Antibody Fv design against the PhiH1 repressor-like protein

The target is the PhiH1 repressor-like protein from Halobacteria: MMLLQLPTDRLILEELQDGRNLGANIADEIDRHKKTATKRLNQLEDYGLVRNIGRGVYEITPRGEIALAHIDEYDRESDQLEALIESEIESTE

The starting Fv, with each chain numbered sequentially: VH: QVQLVQSGSEVKKPGASVKVSCKASGYKFTHGKLSWVRQAPGQGLEWMGWIRPLLGKAKYGNNLQGRVTVTTDTSTATAYMEVRSLTSDDTAVYYCARLGAGNPRYPRNVWGQGTLVTVSS VL: DVVMTQSPLSLPVTLGQPASISCRSSQSLLHGNGNTYLNWFQQRPGQSPRRLIYKISNRDSGVPDRFSGSGSGTTFTLKISRVEAEDVGIYYCMQSLNGLVTFGQGTKVEIK

Predicted complex (target, then binder):
């Protein structure tokens, strides 16, 4: 089950949508402490929305792009966003 | 549909300031970044900077020597760009734009219609 | 800063013939296994720019298949396989490495 922390997770996905980046740079760009950004990046990676490609560099995944496109439909008491992601991934695979 | 609608053309004297508005619709204004780009007559595109409306955070290109300020008013979904201490070199069409690297599932690339600013004595 | 250099700056073309525009970056836009966000824009006379190509080679919706992009690292190319009258205008490459945006100088395509 995905438990997103908004707006922080959206800001992370938005930064990575324009290119991969170091976790420290992302933290600076979104006005968050490095530890906060790193914690969220690790959680987003556990959800499969981002991927660490080495040396603290992260990139957004196809699932992350779908999540960002539908982020306004996120509800922490519902799995609606998860279901949208699975549906769109399945139709492309 | 995503739209960016800019304020009308302006004529200014050297030394004055100009403030151009850009009203957004068709998306949540606090999502993503909004850029300003200018184009002098017969010249190429010059990126001036972007703002992230949610944070009020901006970054600027190096070529305008701190004379540019970008701001937003989230209650009206409107971005502003101000150029101070105008010279004739600032005569240009000014655009606001969402400049994305590309994501077909999220509106990324849309430009305002442009605002001509003419600086003449 | 990343400098984007286009050539030629002026490209007179014959209708129905191919056209090719080059863009070179002052540093590699390639990140290990990552994407390269190199875009191409078209500006027709009197109009705002529009994106033609994103991520080097992907056409935007509604862009004719006579437009194609290629390249890697520091060197990129936009090709028009058969130039049409509506293709007149100025073409720009753009990169956004590290959140700072740089345009090439532009290439003016005109019918000779």
């Amino acid at each position: 089950m995905m438990l997103l922390q908004l707006p922080t997770d959206r800001l992370i996905l938005e930064e990575l949508q324009d290119g991969r980046n170091l976790g420290a740079n992302i933290a600076d760009e979104i006005d968050r402490h490095k530890k906060t950004a790193t914690k969220r990046l690790n959680q987003l990676e556990d959800y499969g929305l981002v991927r660490n490609i080495g040396r603290g560099v992260y990139e957004i995944t196809p699932r992350g792009e779908i999540a960002l496109a539908h982020i306004d439909e996120y509800d922490r008491e519902s799995d609606q966003l998860e279901a949208l992601i699975e549906s769109e991934i399945e139709s492309t695979e | 549909q995503v739209q960016l609608v800019q304020s009308g053309s302006e004529v200014k004297k050297p030394g004055a300031s100009v403030k151009v508005s850009c009203k957004a619709s068709g998306y949540k204004f606090t999502h993503g970044k909004l850029s300003w780009v200018r184009q002098a007559p017969g010249q190429g595109l010059e990126w001036m900077g972007w703002i992230r409306p949610l944070l009020g955070k901006a970054k600027y290109g190096n070529n305008l020597q701190g004379r540019v300020t970008v701001t937003t008013d989230t209650s009206t979904a409107t971005a502003y760009m101000e150029v101070r201490s105008l010279t004739s070199d600032d005569t240009a069409v000014y655009y606001c734009a969402r400049l994305g690297a590309g994501n077909p599932r999220y509106p990324r690339n849309v430009w305002g219609q442009g605002t001509l600013v003419t600086v003449s004595s | 800063d990343v400098v984007m250099t286009q050539s030629p700056l002026s490209l007179p073309v014959t209708l129905g013939q191919p056209a090719s525009i080059s863009c070179r970056s002052s540093q590699s836009l390639l990140h290990g296994n990552g994407n390269t966000y190199l875009n191409w824009f078209q500006q027709r006379p009197g109009q705002s720019p529009r994106r033609l190509i994103y991520k080097i080679s992907n056409r935007d919706s509604g862009v004719p298949d006579r437009f194609s992009g290629s390249g890697s690292g520091t060197t990129f190319t936009l090709k028009i396989s058969r130039v049409e009258a509506e293709d007149v205008g100025i073409y720009y490459c753009m990169q956004s490495l590290n959140g700072l945006v740089t345009f090439g100088q532009g290439t003016k395509v005109e019918i000779k």

All structures and binding outcomes here are computed predictions, not laboratory measurements.

The first mutant changes light Asn33 to Tyr in CDR-L1, where the asparagine only grazes target Arg20 and Glu59. This is expected to help greatly, and the mutant becomes the reference. The tyrosine has no lasting contact of its own, although light Tyr37 now rests against target Gln17 and heavy Arg108 loses its hydrogen bond there. These contacts do not explain so large a gain.

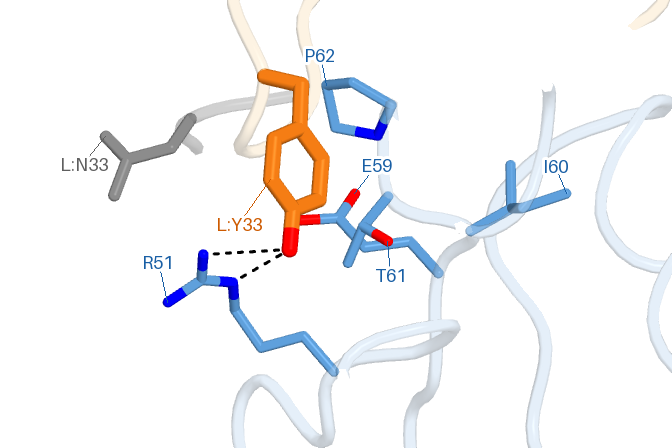
Light Asn33 to Tyr near target Arg51, Glu59 and Pro62, with the old binder overlaid on the new pose, the old side chain gray, the new one orange and target residues blue. Each close-up shows one of several predicted models, with close polar atoms joined by dashes; the text follows the consensus of the predictions, so the two can differ.

The next mutant combines light Tyr37 to Arg in CDR-L1 with light Leu97 to Arg and Gly99 to Lys in CDR-L3. Only the tyrosine has steady contacts beforehand, against target Gln17, Asp18 and Gly19. Predicted binding is about the same, so the reference stays. Light Arg37 forms a salt bridge with target Glu15, and light Lys99 with target Asp31. However, the pose shifts and heavy Arg52 loses its bridge to target Glu14, so the gains and losses may cancel.

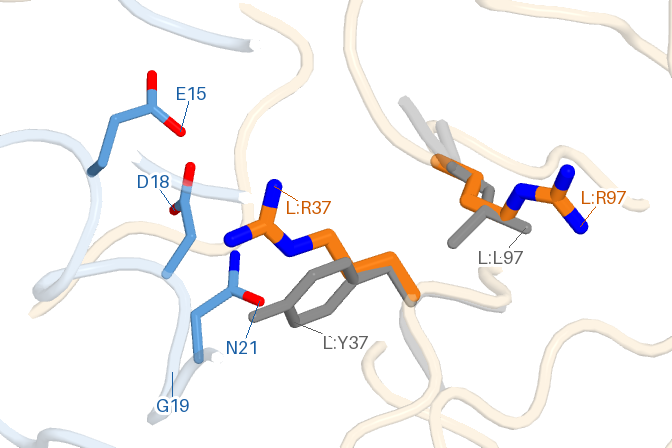
Light Tyr37 to Arg and Leu97 to Arg, overlaid on the new pose, with target Glu15, Asp18, Gly19 and Asn21.

Heavy His31 to Asp replaces a CDR-H1 residue lying against target Arg10. The change is predicted to be tolerated, without benefit, and is not kept. In a shifted pose, the aspartate sits near target Glu14, which loses its hydrogen bond to the heavy Gly32 backbone. Repulsion between the acids may offset any attraction to the arginine.

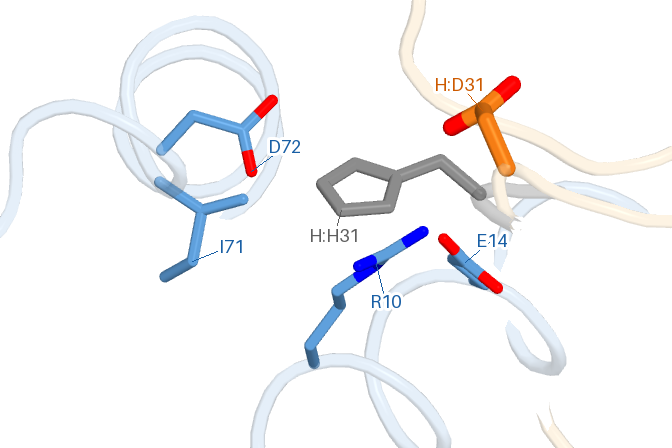
Heavy His31 to Asp, with target Arg10, Glu14, Ile71 and Asp72.

In CDR-H2, heavy Leu55 to Tyr enlarges a side chain that rests on target Ile30. This is expected to hurt badly and is dropped. The tyrosine reaches target Leu11 and hydrogen bonds to target Arg32, but heavy Lys57 loses its salt bridge with target Asp31. The ring probably fits this hydrophobic patch less well than leucine and disturbs its neighbour.

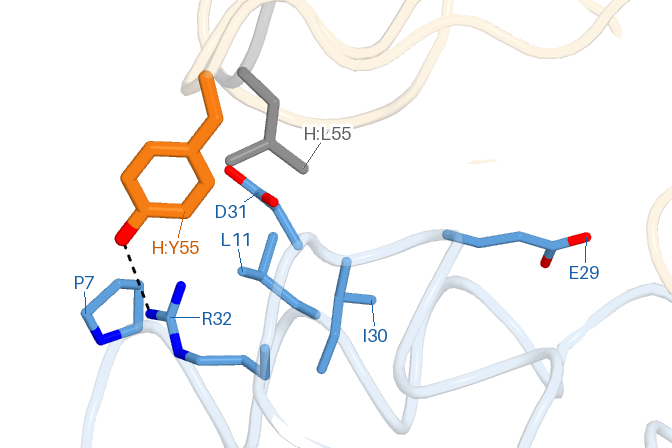
Heavy Leu55 to Tyr among target Leu11, Ile30, Asp31 and Arg32.

Light His31 to Asp alters a CDR-L1 residue with no stable target contact in the reference. The change is predicted to be advantageous and is carried forward. The aspartate just brushes target Arg55, and heavy Arg108 regains its hydrogen bond to target Gln17. Although the target is acidic overall, a locally basic surface may favor a negative charge here.

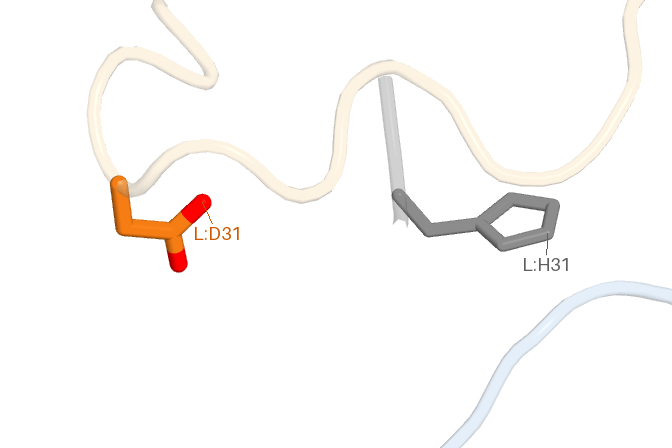
Light His31 to Asp, overlaid on the new pose, with no target residue close enough to draw.

Light Ser96 to Gly removes a CDR-L3 side chain in faint contact with target Asp18. Binding is expected to change little, and the reference stands. The glycine makes no steady contact. Light Tyr33 gains contacts with target Arg20, Asn21 and Asn25 while light Tyr37 leaves target Asp18 and Gly19, which suggests a roughly even trade.

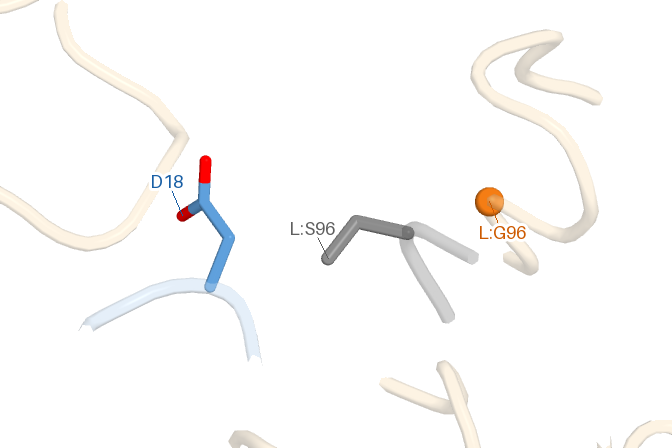
Light Ser96 to Gly beside target Asp18.

Heavy Leu55 to Ser shrinks a residue that now touches both target Leu11 and Ile30. It is predicted to be severely damaging, so leucine stays. The serine holds neither contact. Taken with the tyrosine result, this suggests that the patch needs a nonpolar side chain of about leucine's size.

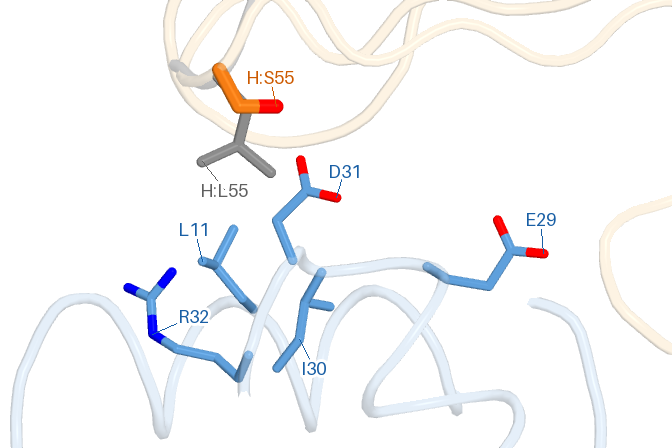
Heavy Leu55 to Ser, with target Leu11, Ile30 and Arg32.

Heavy His31 to Tyr puts a larger ring where histidine meets target Arg10. The expected effect is neutral, and the change is set aside. The tyrosine keeps that contact, extends to target Ile71 and hydrogen bonds to target Asp72. The extra contact seems to add little at this position.

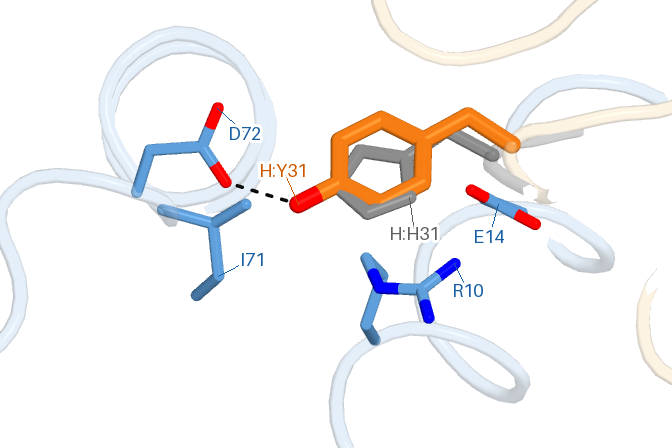
Heavy His31 to Tyr near target Arg10, Glu14, Ile71 and Asp72.

Heavy Gly32 to Glu adds a side chain where the CDR-H1 backbone hydrogen bonds to target Glu14. This is expected to hurt greatly and is discarded. That bond disappears, the glutamate finds no partner and the pose shifts, costing light-chain contacts with target Asp18, Gly19 and Glu65. Bulk, repulsion from target Glu14 or lost backbone flexibility could each be responsible.

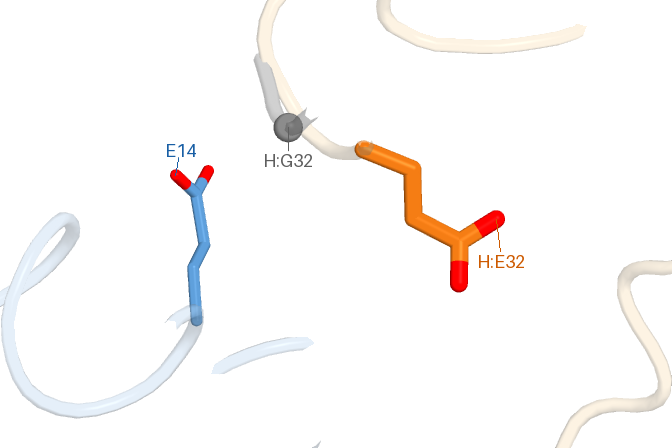
Heavy Gly32 to Glu and target Glu14.

In CDR-L2, light Lys55 to Thr replaces the salt-bridge partner of target Glu65. The prediction is that this is tolerated, with no gain, so the reference is unchanged. The threonine has no steady contact, and the pose moves to bring light Tyr33 against target Arg20, Asn21 and Asn25. The bridge appears dispensable, or the new contacts make up for it.

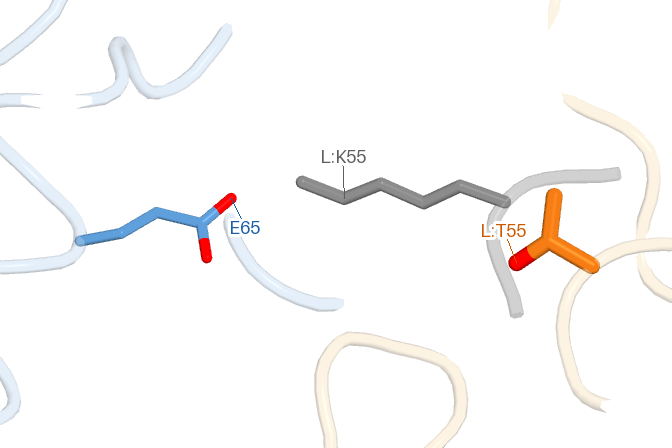
Light Lys55 to Thr and target Glu65.

Another mutant joins heavy Asn103 to Asp and Tyr106 to Arg, both in CDR-H3, with light Tyr33 to Arg. In the reference, heavy Asn103 skims target Gln17 and Glu65, and heavy Tyr106 has no settled partner. Light Tyr33 lies against target Arg55 and Val57, its backbone bonded to target Arg20. The combination is predicted to be damaging and is not adopted. Heavy Asp103 remains marginal and heavy Arg106 bonds to the backbone of target Ala69, but light Arg33 loses the tyrosine's contacts. That loss is a plausible cause, though the changes are not tested separately.

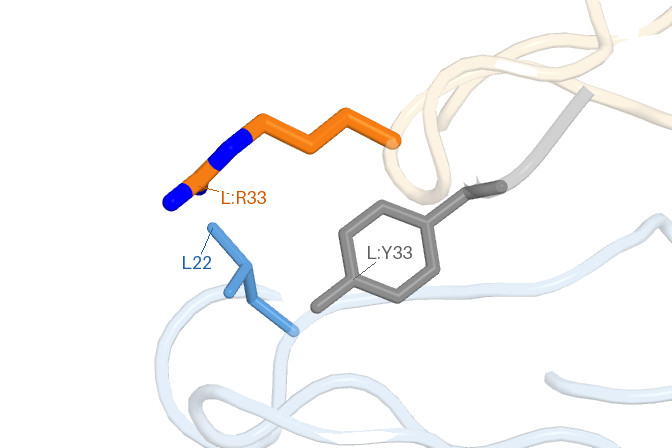
Light Tyr33 to Arg, overlaid on the new pose, with target Leu22.

Heavy Arg108 to Leu replaces a CDR-H3 residue that hydrogen bonds to target Gln17. This is expected to hurt, and the arginine is retained. Leucine makes no lasting contact, although heavy Trp50 reaches target Glu29 and heavy Tyr106 bonds to target Glu14. Since other mutants lose the Gln17 bond without penalty, positive charge near an acidic surface may matter more than the bond itself.

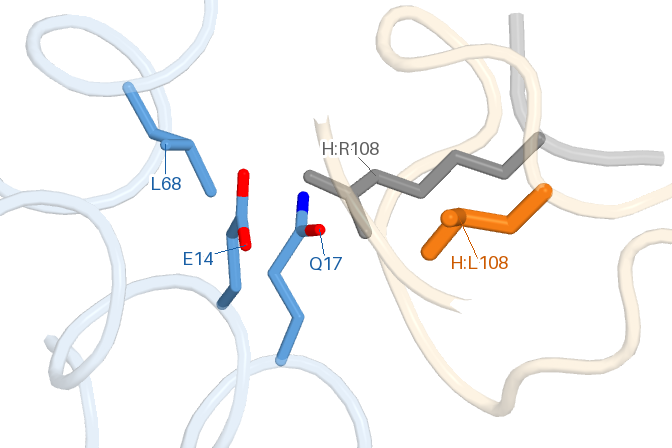
Heavy Arg108 to Leu, with target Glu14, Gln17 and Leu68.

Heavy Ala101 to Asn in CDR-H3 comes together with light Tyr37 to Lys and light Ser96 to Ala. The tyrosine covers target Gln17 to Gly19, while the alanine grazes target Gln17 and Asp18 and the serine grazes Asp18. Together the changes are expected to help, and this mutant becomes the reference. The heavy Asn101 backbone bonds to target Asp18, light Lys37 only brushes that residue, and light Ala96 has no steady contact. Light Tyr33 settles against target Arg20 and Asn21 and bonds to Asn25, while the bridges from heavy Lys59 to target Glu29 and light Lys55 to target Glu65 lapse. A closer fit around this target loop may explain the gain, but no single change can take the credit.

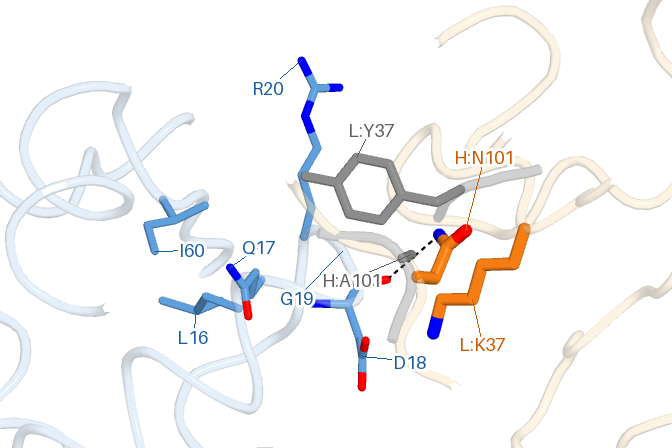
Light Tyr37 to Lys and heavy Ala101 to Asn, with target Leu16 through Arg20 and Ile60.

Heavy His31 to Asn replaces a residue that now leans on target Arg10 and hydrogen bonds to it and to target Asp72. Predicted to be tolerated but no better, it is not carried forward. The asparagine reproduces these contacts, probably because its amide can stand in for the ring nitrogens of histidine.

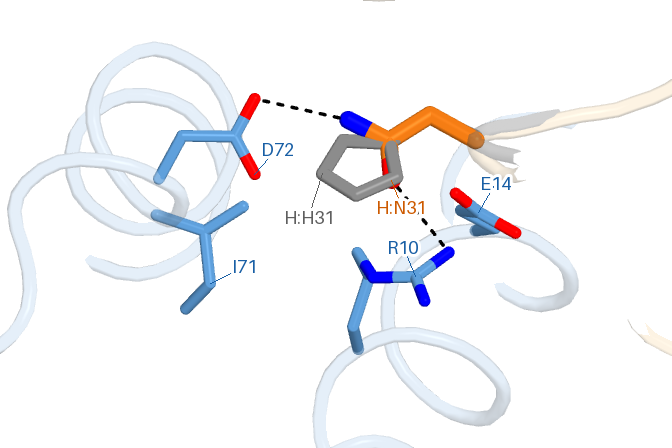
Heavy His31 to Asn, with target Arg10, Glu14, Ile71 and Asp72.

Heavy Lys28 to Ile and Thr30 to Leu in CDR-H1 are combined with heavy Leu54 to Arg in CDR-H2. Beforehand, the lysine touches target Asp72, the threonine backbone bonds to target Arg10, and the leucine sits on target Pro7 and Leu11. The set is predicted to be highly damaging and is dropped. Heavy Ile28 keeps its contact, but heavy Leu30 has none, and heavy His31 loses its bond to target Asp72. Heavy Arg54 still meets target Pro7 and Leu11 while bringing positive charge near target Arg10. That repulsion may contribute, though its share is not isolated.

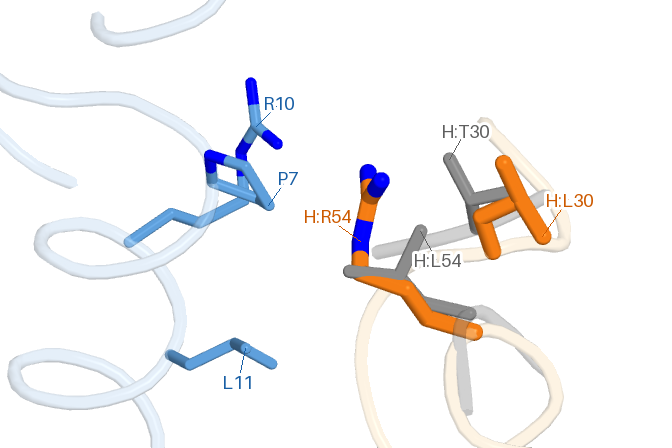
Heavy Leu54 to Arg and Thr30 to Leu, with target Pro7, Arg10 and Leu11.

Heavy Lys57 to Tyr changes a CDR-H2 residue that pairs with target Asp31 and hydrogen bonds to the backbone of target Asp28 and Glu29. It is expected to hurt considerably, so lysine remains. The tyrosine merely rests against target Asp31, and heavy Lys33 gains a bridge to target Glu29. A neutral ring probably cannot replace an ammonium group held between backbone carbonyls and a carboxylate.

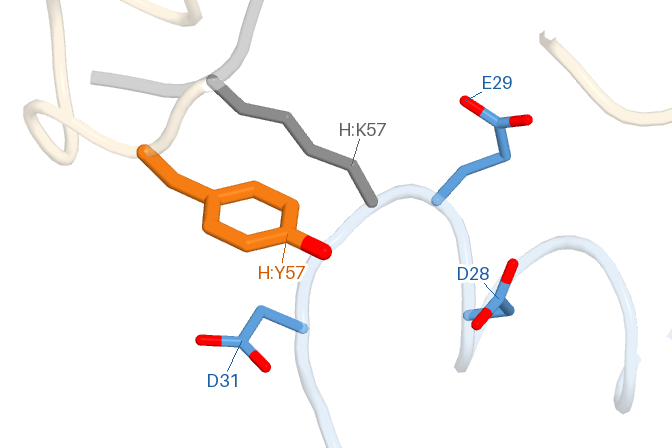
Heavy Lys57 to Tyr, with target Asp28, Glu29 and Asp31.

The best design carries light His31 to Asp, Asn33 to Tyr, Tyr37 to Lys and Ser96 to Ala, plus heavy Ala101 to Asn. It is predicted to bind far better than the start, and its interface is modelled with confidence.

Its sequence is: VH: QVQLVQSGSEVKKPGASVKVSCKASGYKFTHGKLSWVRQAPGQGLEWMGWIRPLLGKAKYGNNLQGRVTVTTDTSTATAYMEVRSLTSDDTAVYYCARLGNGNPRYPRNVWGQGTLVTVSS VL: DVVMTQSPLSLPVTLGQPASISCRSSQSLLDGYGNTKLNWFQQRPGQSPRRLIYKISNRDSGVPDRFSGSGSGTTFTLKISRVEAEDVGIYYCMQALNGLVTFGQGTKVEIK

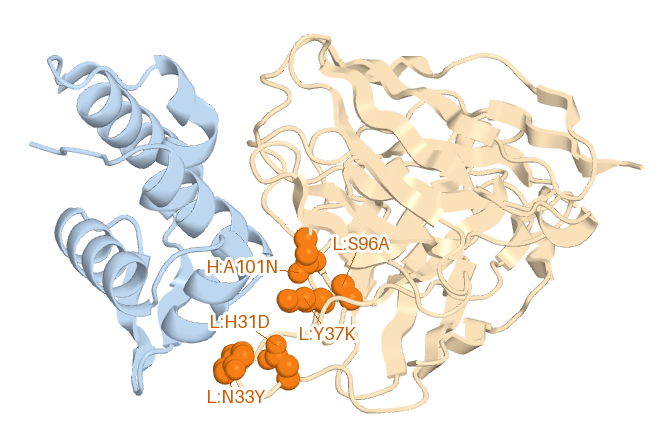
The final complex, with the target pale blue, the binder pale orange and side chains that differ from the start as orange spheres.

The predictions favor a heavy chain with leucines at 54 and 55 over target Pro7, Leu11 and Ile30, lysine at 57 against target Asp28 to Asp31, glycine at 32 beside target Glu14, and arginine at 108. Heavy Lys33 and Arg52 pair with target Glu15, the latter also with Glu14, though neither is varied. On the light chain, the predictions favor aspartate at 31 and tyrosine at 33, which ends up along the target loop from Arg20 to Leu22. Heavy Asn101, light Lys37 and light Ala96 are supported only as a group, while heavy 31 and light 55 accept the replacements tried.

The changes to avoid are a small polar or bulky aromatic residue at heavy 55, glutamate at heavy 32, loss of charge at heavy 57 or 108, and possibly arginine at heavy 54 or light 33. Extra salt bridges do not by themselves improve predicted binding, so charge should suit the local surface.